# Reading a nanobody interface, one variant at a time

The surface covered by this nanobody was made of two helices and the strands and loops beside them, a mixture of acidic and nonpolar side chains. It belonged to our target, an HMA domain-containing protein from Hyphomicrobiales. Every structure and every change in binding described here was computed, and none was measured.

Target sequence: MLVKLSDPMQREIEATVRLKAGESRVLDVFAVAEEVQLRFQDANVALEDIAALVARLGAQSGCALELDGA

Starting nanobody: QVQLVESGGGLVQPGGSLRLSCAASGRFFSKFSYNWVRQPPGKGLEWVSGIRSDGGTTTYADSVEGRFTIIRDNDKKMVYLQMTSLKTEDTAVYYCARTLYEPENATYEGQGTQVTVSS

Co-folded model of the target and the binder:
Amino acid sequence: MLVKLSDPMQREIEATVRLKAGESRVLDVFAVAEEVQLRFQDANVALEDIAALVARLGAQSGCALELDGA
Amino acid sequence: QVQLVESGGGLVQPGGSLRLSCAASGRFFSKFSYNWVRQPPGKGLEWVSGIRSDGGTTTYADSVEGRFTIIRDNDKKMVYLQMTSLKTEDTAVYYCARTLYEPENATYEGQGTQVTVSS
Repeated sequence: MLVKLSDPMQREIEATVRLKAGESRVLDVFAVAEEVQLRFQDANVALEDIAALVARLGAQSGCALELDGA
Repeated sequence: QVQLVESGGGLVQPGGSLRLSCAASGRFFSKFSYNWVRQPPGKGLEWVSGIRSDGGTTTYADSVEGRFTIIRDNDKKMVYLQMTSLKTEDTAVYYCARTLYEPENATYEGQGTQVTVSS
């Protein structure tokens, strides 16, 4: 179940995933999520919730998802 | 690659208790949610309980709420399921699953651990 994120954050995630998916067929989910979190500095949003939307959008774009950093 | 190894199952009488353990390997244990799912004899998978990466947010299927408690220990990379007031309907193979956004779509990779509740 995806946690609701602010509209600006959702738009930023969508844009970032779109850009990264155009650059590679493999999406590093937590690297992208950390990048977005750093830009928004929202203490009330867990990294897991950002990463969940990144993963969902990446999968929808046909990317392979890298979840373990190796 | 992540591996999940379940243990702690066994034969117990109705009303009894068991604690299941899930040992996870992998770099990013603390960043994921973990869930317990079960497969009763001759039936499909049924979600049981989940715990978020913050460690404080837990969820339970209606059939187990108040009887089961999910716990995580990030230092040991362990997830537990404390089961009490067990019923014959709880008989199943129990699996630990790593999830990120849709617990019903979780992949499970362990062999599971058998829980049998019988008088």

Numbering runs sequentially along each chain, without an antibody scheme. Each trial modified the current lead, the best design up to that point, and was compared with it.

## Trial 1

We began with glutamine in place of Phe32 and tyrosine in place of Arg52: in summary, a predicted setback. Phe32 had rested against target Phe30 and Leu67, and Arg52 had formed a salt bridge with target Asp49. The variant could not be placed reliably, so its contacts were unknown.

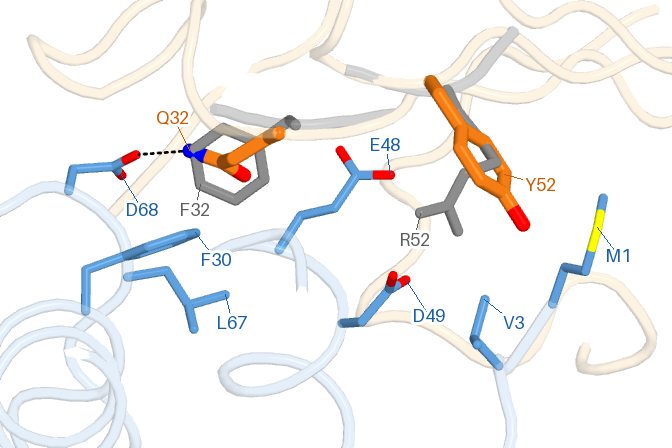
Glutamine in place of Phe32 and tyrosine in place of Arg52, with old side chains gray, new ones orange, and target residues including Phe30, Asp49 and Leu67 blue. Throughout, dashed lines are the polar contacts of just the one model drawn; the description keeps to bonds found in a majority of the models.

## Trial 2

Next came leucine in place of Phe28 and isoleucine in place of Arg52, and the computed effect was unfavorable for binding. Phe28 had lain against target Asp68 and Gly69. No dependable pose emerged, but uncharged isoleucine could not have kept the salt bridge to target Asp49.

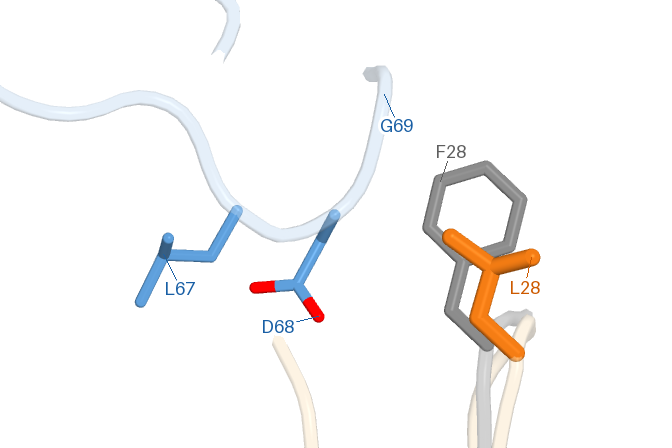
Leucine in place of Phe28, laid onto the earlier pose, with target Leu67, Asp68 and Gly69.

## Trial 3

With threonine in place of Ser33 and isoleucine in place of Leu100, predicted affinity roughly equalled that of the current lead. Threonine kept serine's hydrogen bond to target Glu48 and added one through the backbone. Isoleucine retained target Ala51 but lost Phe30 and Ala52. Perhaps gain and loss cancelled; neither substitution was kept.

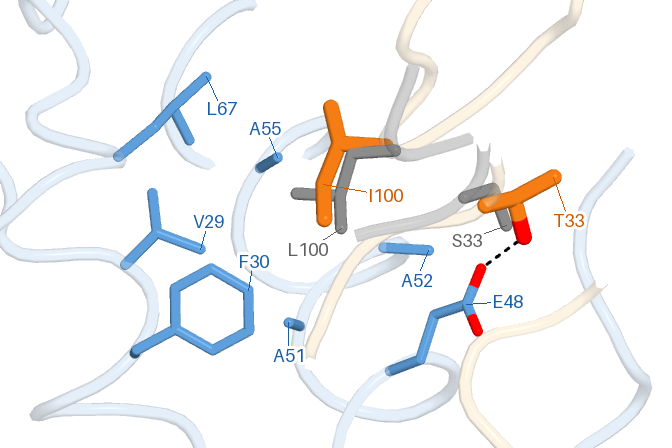
Threonine in place of Ser33 and isoleucine in place of Leu100, with target Phe30, Glu48, Ala51 and Ala52.

## Trial 4

Arginine in place of Phe28 greatly improved predicted affinity for the target. Where phenylalanine had simply leaned on target Asp68 and Gly69, arginine formed a salt bridge with target Asp28, hydrogen-bonded to the Leu67 backbone, and lay against Phe30 and Asp68. Its long stem and charged tip probably suited this partly nonpolar, partly acidic patch. This variant became the current lead.

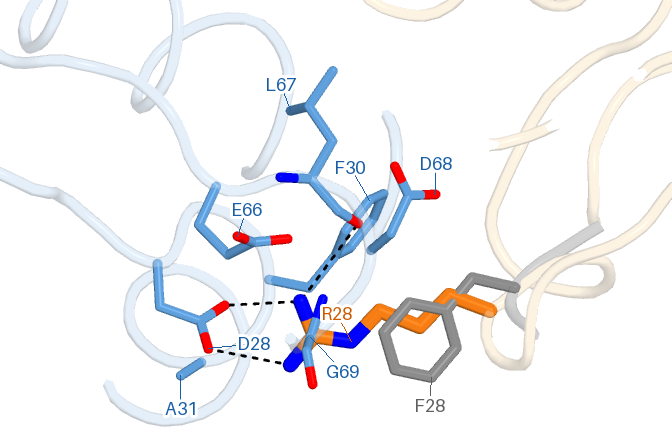
Arginine in place of Phe28, with target Asp28, Phe30, Leu67 and Asp68.

## Trial 5

The binder then received valine in place of Lys31, and the outcome for modelled binding was a decline. Both side chains touched target Phe30, but only lysine formed a salt bridge with target Glu34, suggesting that the charge mattered. Lys31 stayed.

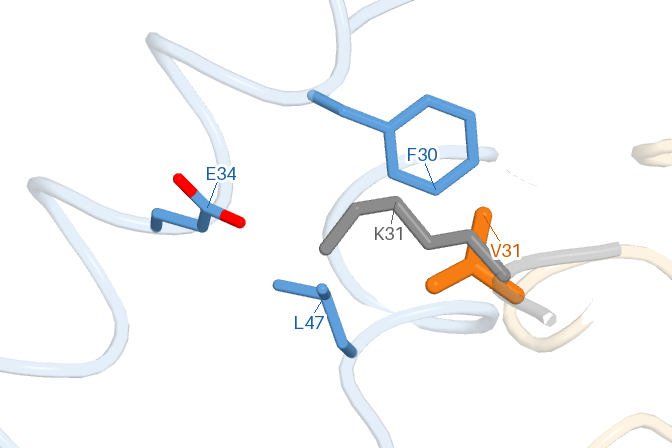
Valine in place of Lys31, with target Phe30, Glu34 and Leu47.

## Trial 6

For glutamine in place of Glu102 and leucine in place of Pro103, the prediction was an improvement. Neither original residue had held a steady contact, glutamine made none, and leucine only grazed target Ala55 and Leu65. The contacts therefore explained little, though removing a negative charge near an acidic target may have helped. Both substitutions were carried forward.

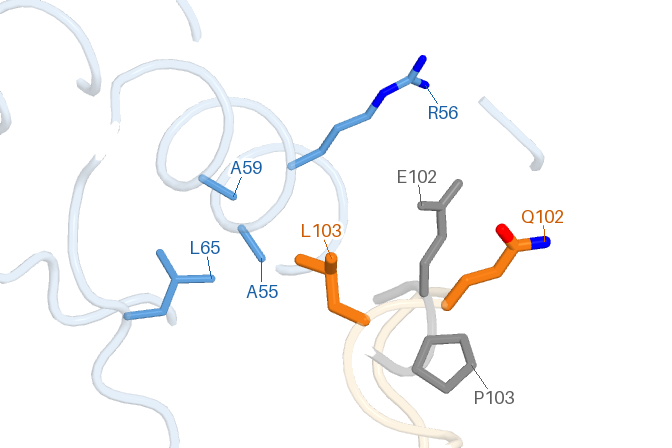
Glutamine in place of Glu102 and leucine in place of Pro103, with target Ala55, Arg56, Ala59 and Leu65.

## Trial 7

Glutamine in place of Lys31 came with isoleucine in place of Tyr101, and the computed effect on binding was strongly unfavorable. Glutamine still touched target Phe30 but lacked the bridge to Glu34, while isoleucine lost tyrosine's contacts with target Ala52 and Arg56. Binder Arg28 switched to target Glu34, giving up Asp28 and the Leu67 backbone. The disturbance thus spread beyond the substituted positions.

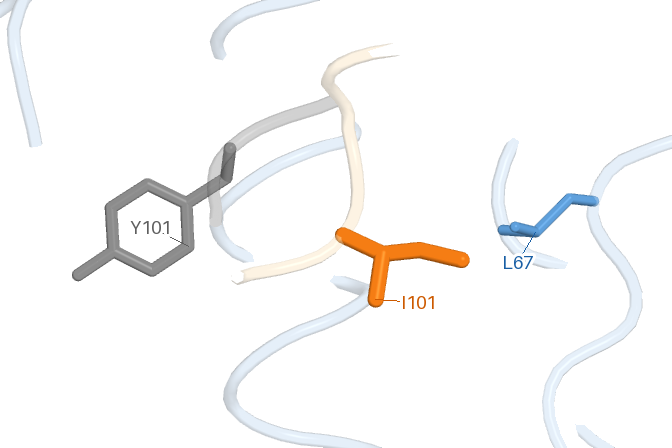
Isoleucine in place of Tyr101, with the old binder laid onto the new pose and target Leu67 drawn.

## Trial 8

The predicted affinity with serine in place of Arg52 trailed far behind that of the current lead. Short, neutral serine could not reproduce the salt bridge to target Asp49, and the variant had no convincing placement. Because this substitution stood alone, it pointed directly to the importance of Arg52.

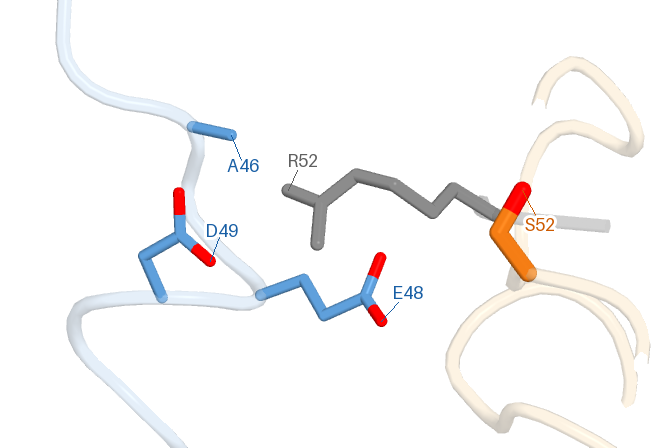
Serine in place of Arg52, with target Ala46, Glu48 and Asp49.

## Trial 9

Asparagine in place of Arg28 weakened modelled affinity. It preserved the contact with target Phe30 and the hydrogen bond to the Leu67 backbone, but lost the Asp28 salt bridge and the Asp68 contact. Binder Leu100 also parted from target Glu48. Hydrogen bonding apparently could not stand in for arginine's reach and charge.

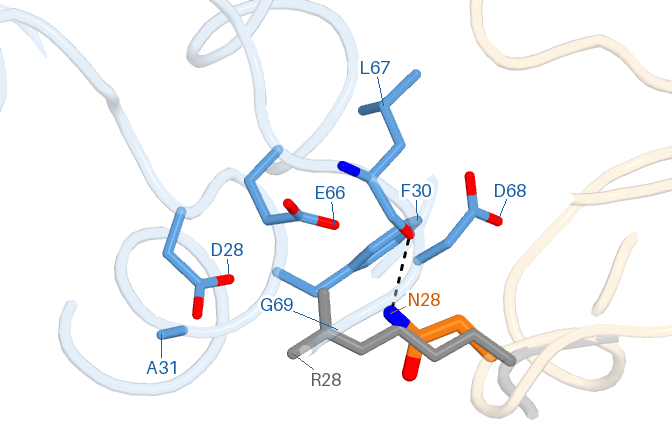
Asparagine in place of Arg28, with target Asp28, Phe30, Leu67 and Asp68.

## Trial 10

The next change put histidine in place of Ser33 and glutamate in place of Arg52. Predicted binding declined steeply. The original residues had engaged target Glu48 and Asp49, respectively. With no trustworthy pose, we can only infer that glutamate was repelled by those acids and that histidine may have crowded them.

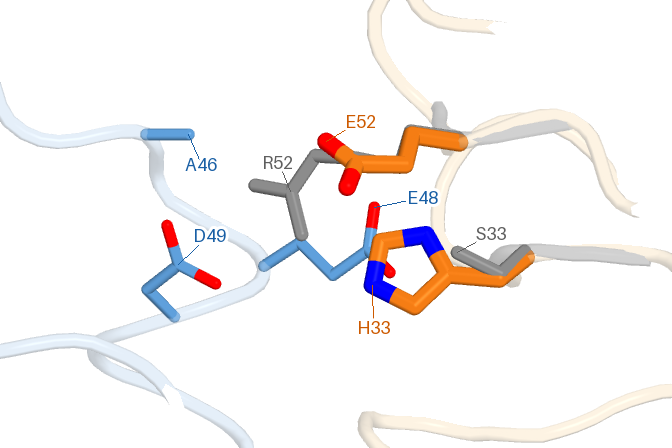
Histidine in place of Ser33 and glutamate in place of Arg52, laid onto the earlier pose, with target Glu48 and Asp49.

## Trial 11

Tyrosine in place of Phe32 and phenylalanine in place of Leu100 amounted to a large predicted setback. Both original residues had pressed against target Phe30, with Leu100 also covering target Glu48, Ala51 and Ala52. The new arrangement was uncertain. Either the added hydroxyl or the new ring might have overfilled this mostly nonpolar area.

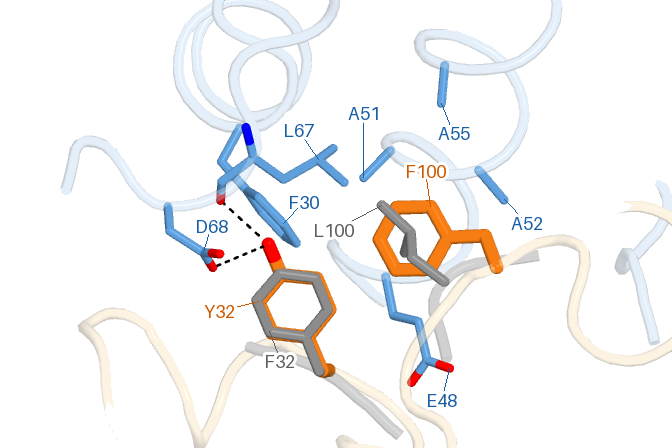
Tyrosine in place of Phe32 and phenylalanine in place of Leu100, with target Phe30, Ala51, Ala52 and Leu67.

## Trial 12

Then came glycine in place of Tyr101 and tyrosine in place of Gln102, with a computed effect favorable for binding. Tyr101 had rested on target Ala52 and Arg56, whereas glycine merely brushed Glu48 and Ala52. Position 102, previously without a steady partner, now set a ring against target Met1 and Val3. Glycine's flexibility may have helped it get there, but the two effects were not separated. Both entered the current lead.

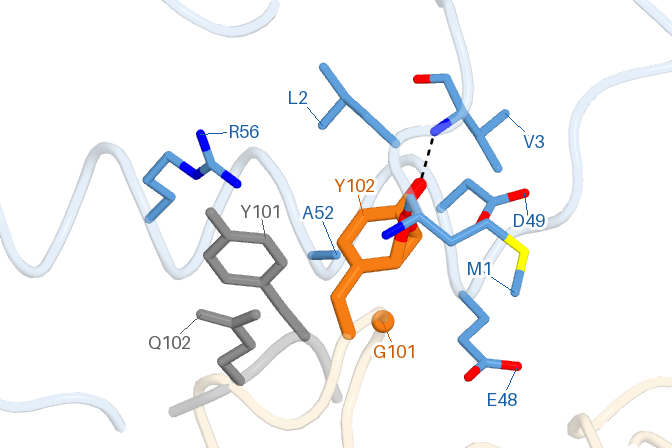
Glycine in place of Tyr101 and tyrosine in place of Gln102, with target Met1, Val3, Ala52 and Arg56.

## Trial 13

With lysine in place of Ser33 and phenylalanine in place of Tyr102, expected affinity fell short of the current lead's. Lysine only skimmed target Glu48, losing serine's hydrogen bond, and binder Leu100 lost its contact there too. Phenylalanine did not hold on to target Met1 and Val3. Either missing hydroxyl could have mattered, and a positive charge near an acid did not guarantee a salt bridge.

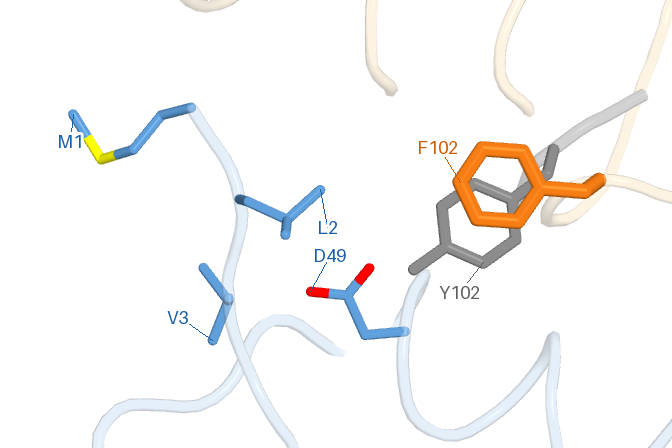
Phenylalanine in place of Tyr102, with target Met1, Leu2, Val3 and Asp49.

## Trial 14

Tyrosine in place of Lys31 and isoleucine in place of Arg52 sharply weakened predicted affinity. Tyrosine touched target Phe30 and Glu48 but lacked the Glu34 salt bridge. Isoleucine found no steady partner, where arginine had by now bridged both target Glu48 and Asp49. The binder shifted, separating its Arg28 from target Asp28 and its Phe32 from target Phe30. New hydrogen bonds from binder Arg27 and Arg28 to the target's tail evidently did not compensate.

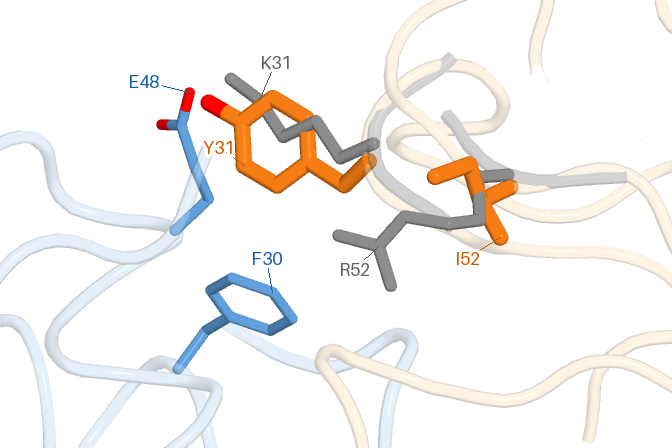
Tyrosine in place of Lys31 and isoleucine in place of Arg52, with the old binder laid onto the new pose beside target Phe30 and Glu48.

## Trial 15

The binder next received leucine in place of Asn105, and modelled binding was essentially unchanged. Asparagine had made no lasting contact and leucine scarcely reached target Ala55, as one might expect at the rim of an interface. Asn105 stayed.

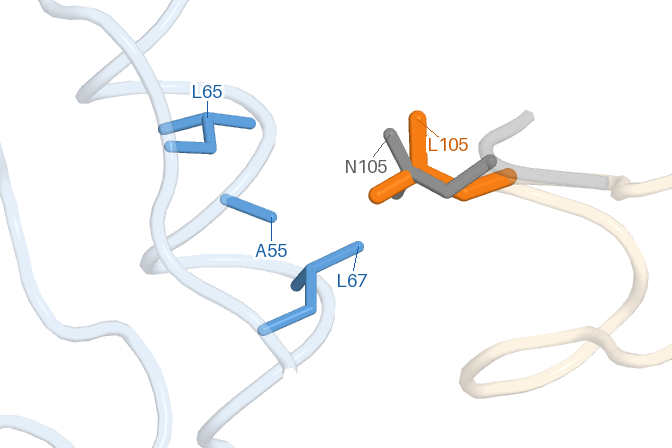
Leucine in place of Asn105, with target Ala55, Leu65 and Leu67.

## Trial 16

For arginine in place of Ser53 and asparagine in place of Tyr102, the prediction was a major setback. Ser53 had hydrogen-bonded to target Glu48 through both backbone and side chain, and Tyr102 had covered target Met1 and Val3. Arginine may have been too large, or asparagine too small and polar, but no reliable pose was available to tell us.

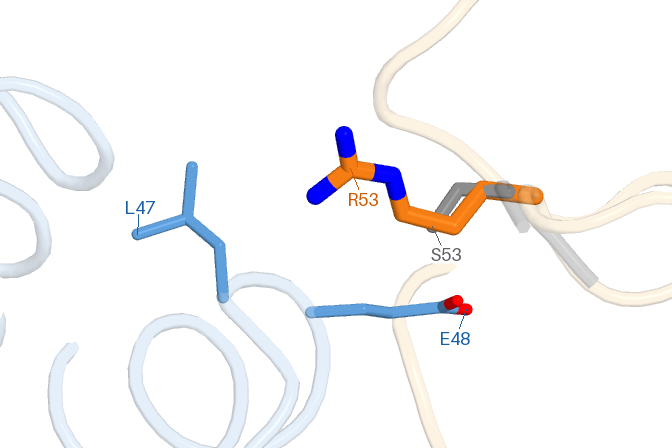
Arginine in place of Ser53, with target Leu47 and Glu48.

## Trial 17

Tryptophan in place of Arg28 had a strongly unfavorable effect on computed binding. The ring lay against target Asp68 and Gly69, like the starting phenylalanine, and hydrogen-bonded to the Asp68 backbone. Arginine's contacts with target Asp28 and Phe30 were gone, suggesting that bulk was a poor replacement for a flexible, charged side chain.

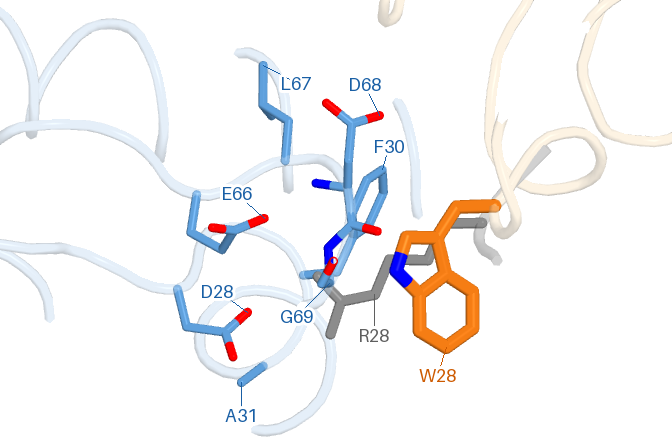
Tryptophan in place of Arg28, with target Asp28, Phe30, Asp68 and Gly69.

## Trial 18

With threonine in place of Phe32 and asparagine in place of Leu100, predicted affinity lay far below that of the current lead. Threonine kept target Phe30 but lost Leu67. Asparagine left leucine's site for target Met1, hydrogen-bonding to its backbone. The binder shifted, and although its Arg98 and Tyr102 gained contacts, the salt bridges to target Asp28 and Glu34 broke. The original nonpolar pair may have held those charges in register.

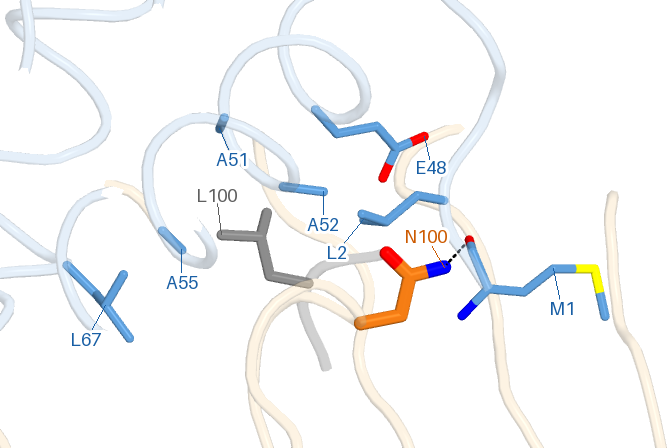
Asparagine in place of Leu100, with target Met1, Glu48, Ala51 and Ala52.

## What this target wants from a binder

The best design was that of trial 12, ranked far above the start in predicted binding, with a moderately confident interface. It carried arginine in place of Phe28, glycine in place of Tyr101, tyrosine in place of Glu102 and leucine in place of Pro103.

Final sequence: QVQLVESGGGLVQPGGSLRLSCAASGRRFSKFSYNWVRQPPGKGLEWVSGIRSDGGTTTYADSVEGRFTIIRDNDKKMVYLQMTSLKTEDTAVYYCARTLGYLENATYEGQGTQVTVSS

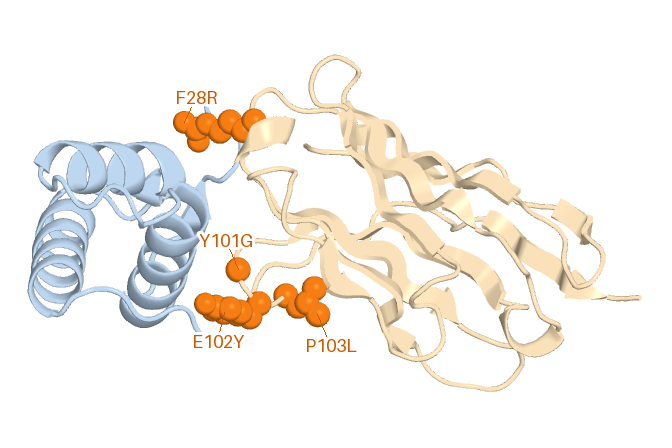
The whole final complex, with the target pale blue, the binder pale orange, and side chains that differ from the start as orange spheres.

The predictions favored long, positive side chains facing the target's acids: binder Arg28 at target Asp28, Lys31 at Glu34, and Arg52 at Glu48 and Asp49. Single substitutions supported all three. Binder Arg98 also bridged target Asp68 but was never varied.

Evidence elsewhere came from paired substitutions and was less direct. It favored small hydroxyl-bearing side chains at binder positions 33 and 53 for target Glu48, nonpolar Phe32 and Leu100 around target Phe30, and Tyr102, following Gly101, against target Met1 and Val3.

The predictions argued against removing or reversing the tested positive charges, putting an aromatic ring at binder position 28, or placing large side chains at 33 and 53. They also disfavored making the pair at 32 and 100 bulkier or more polar.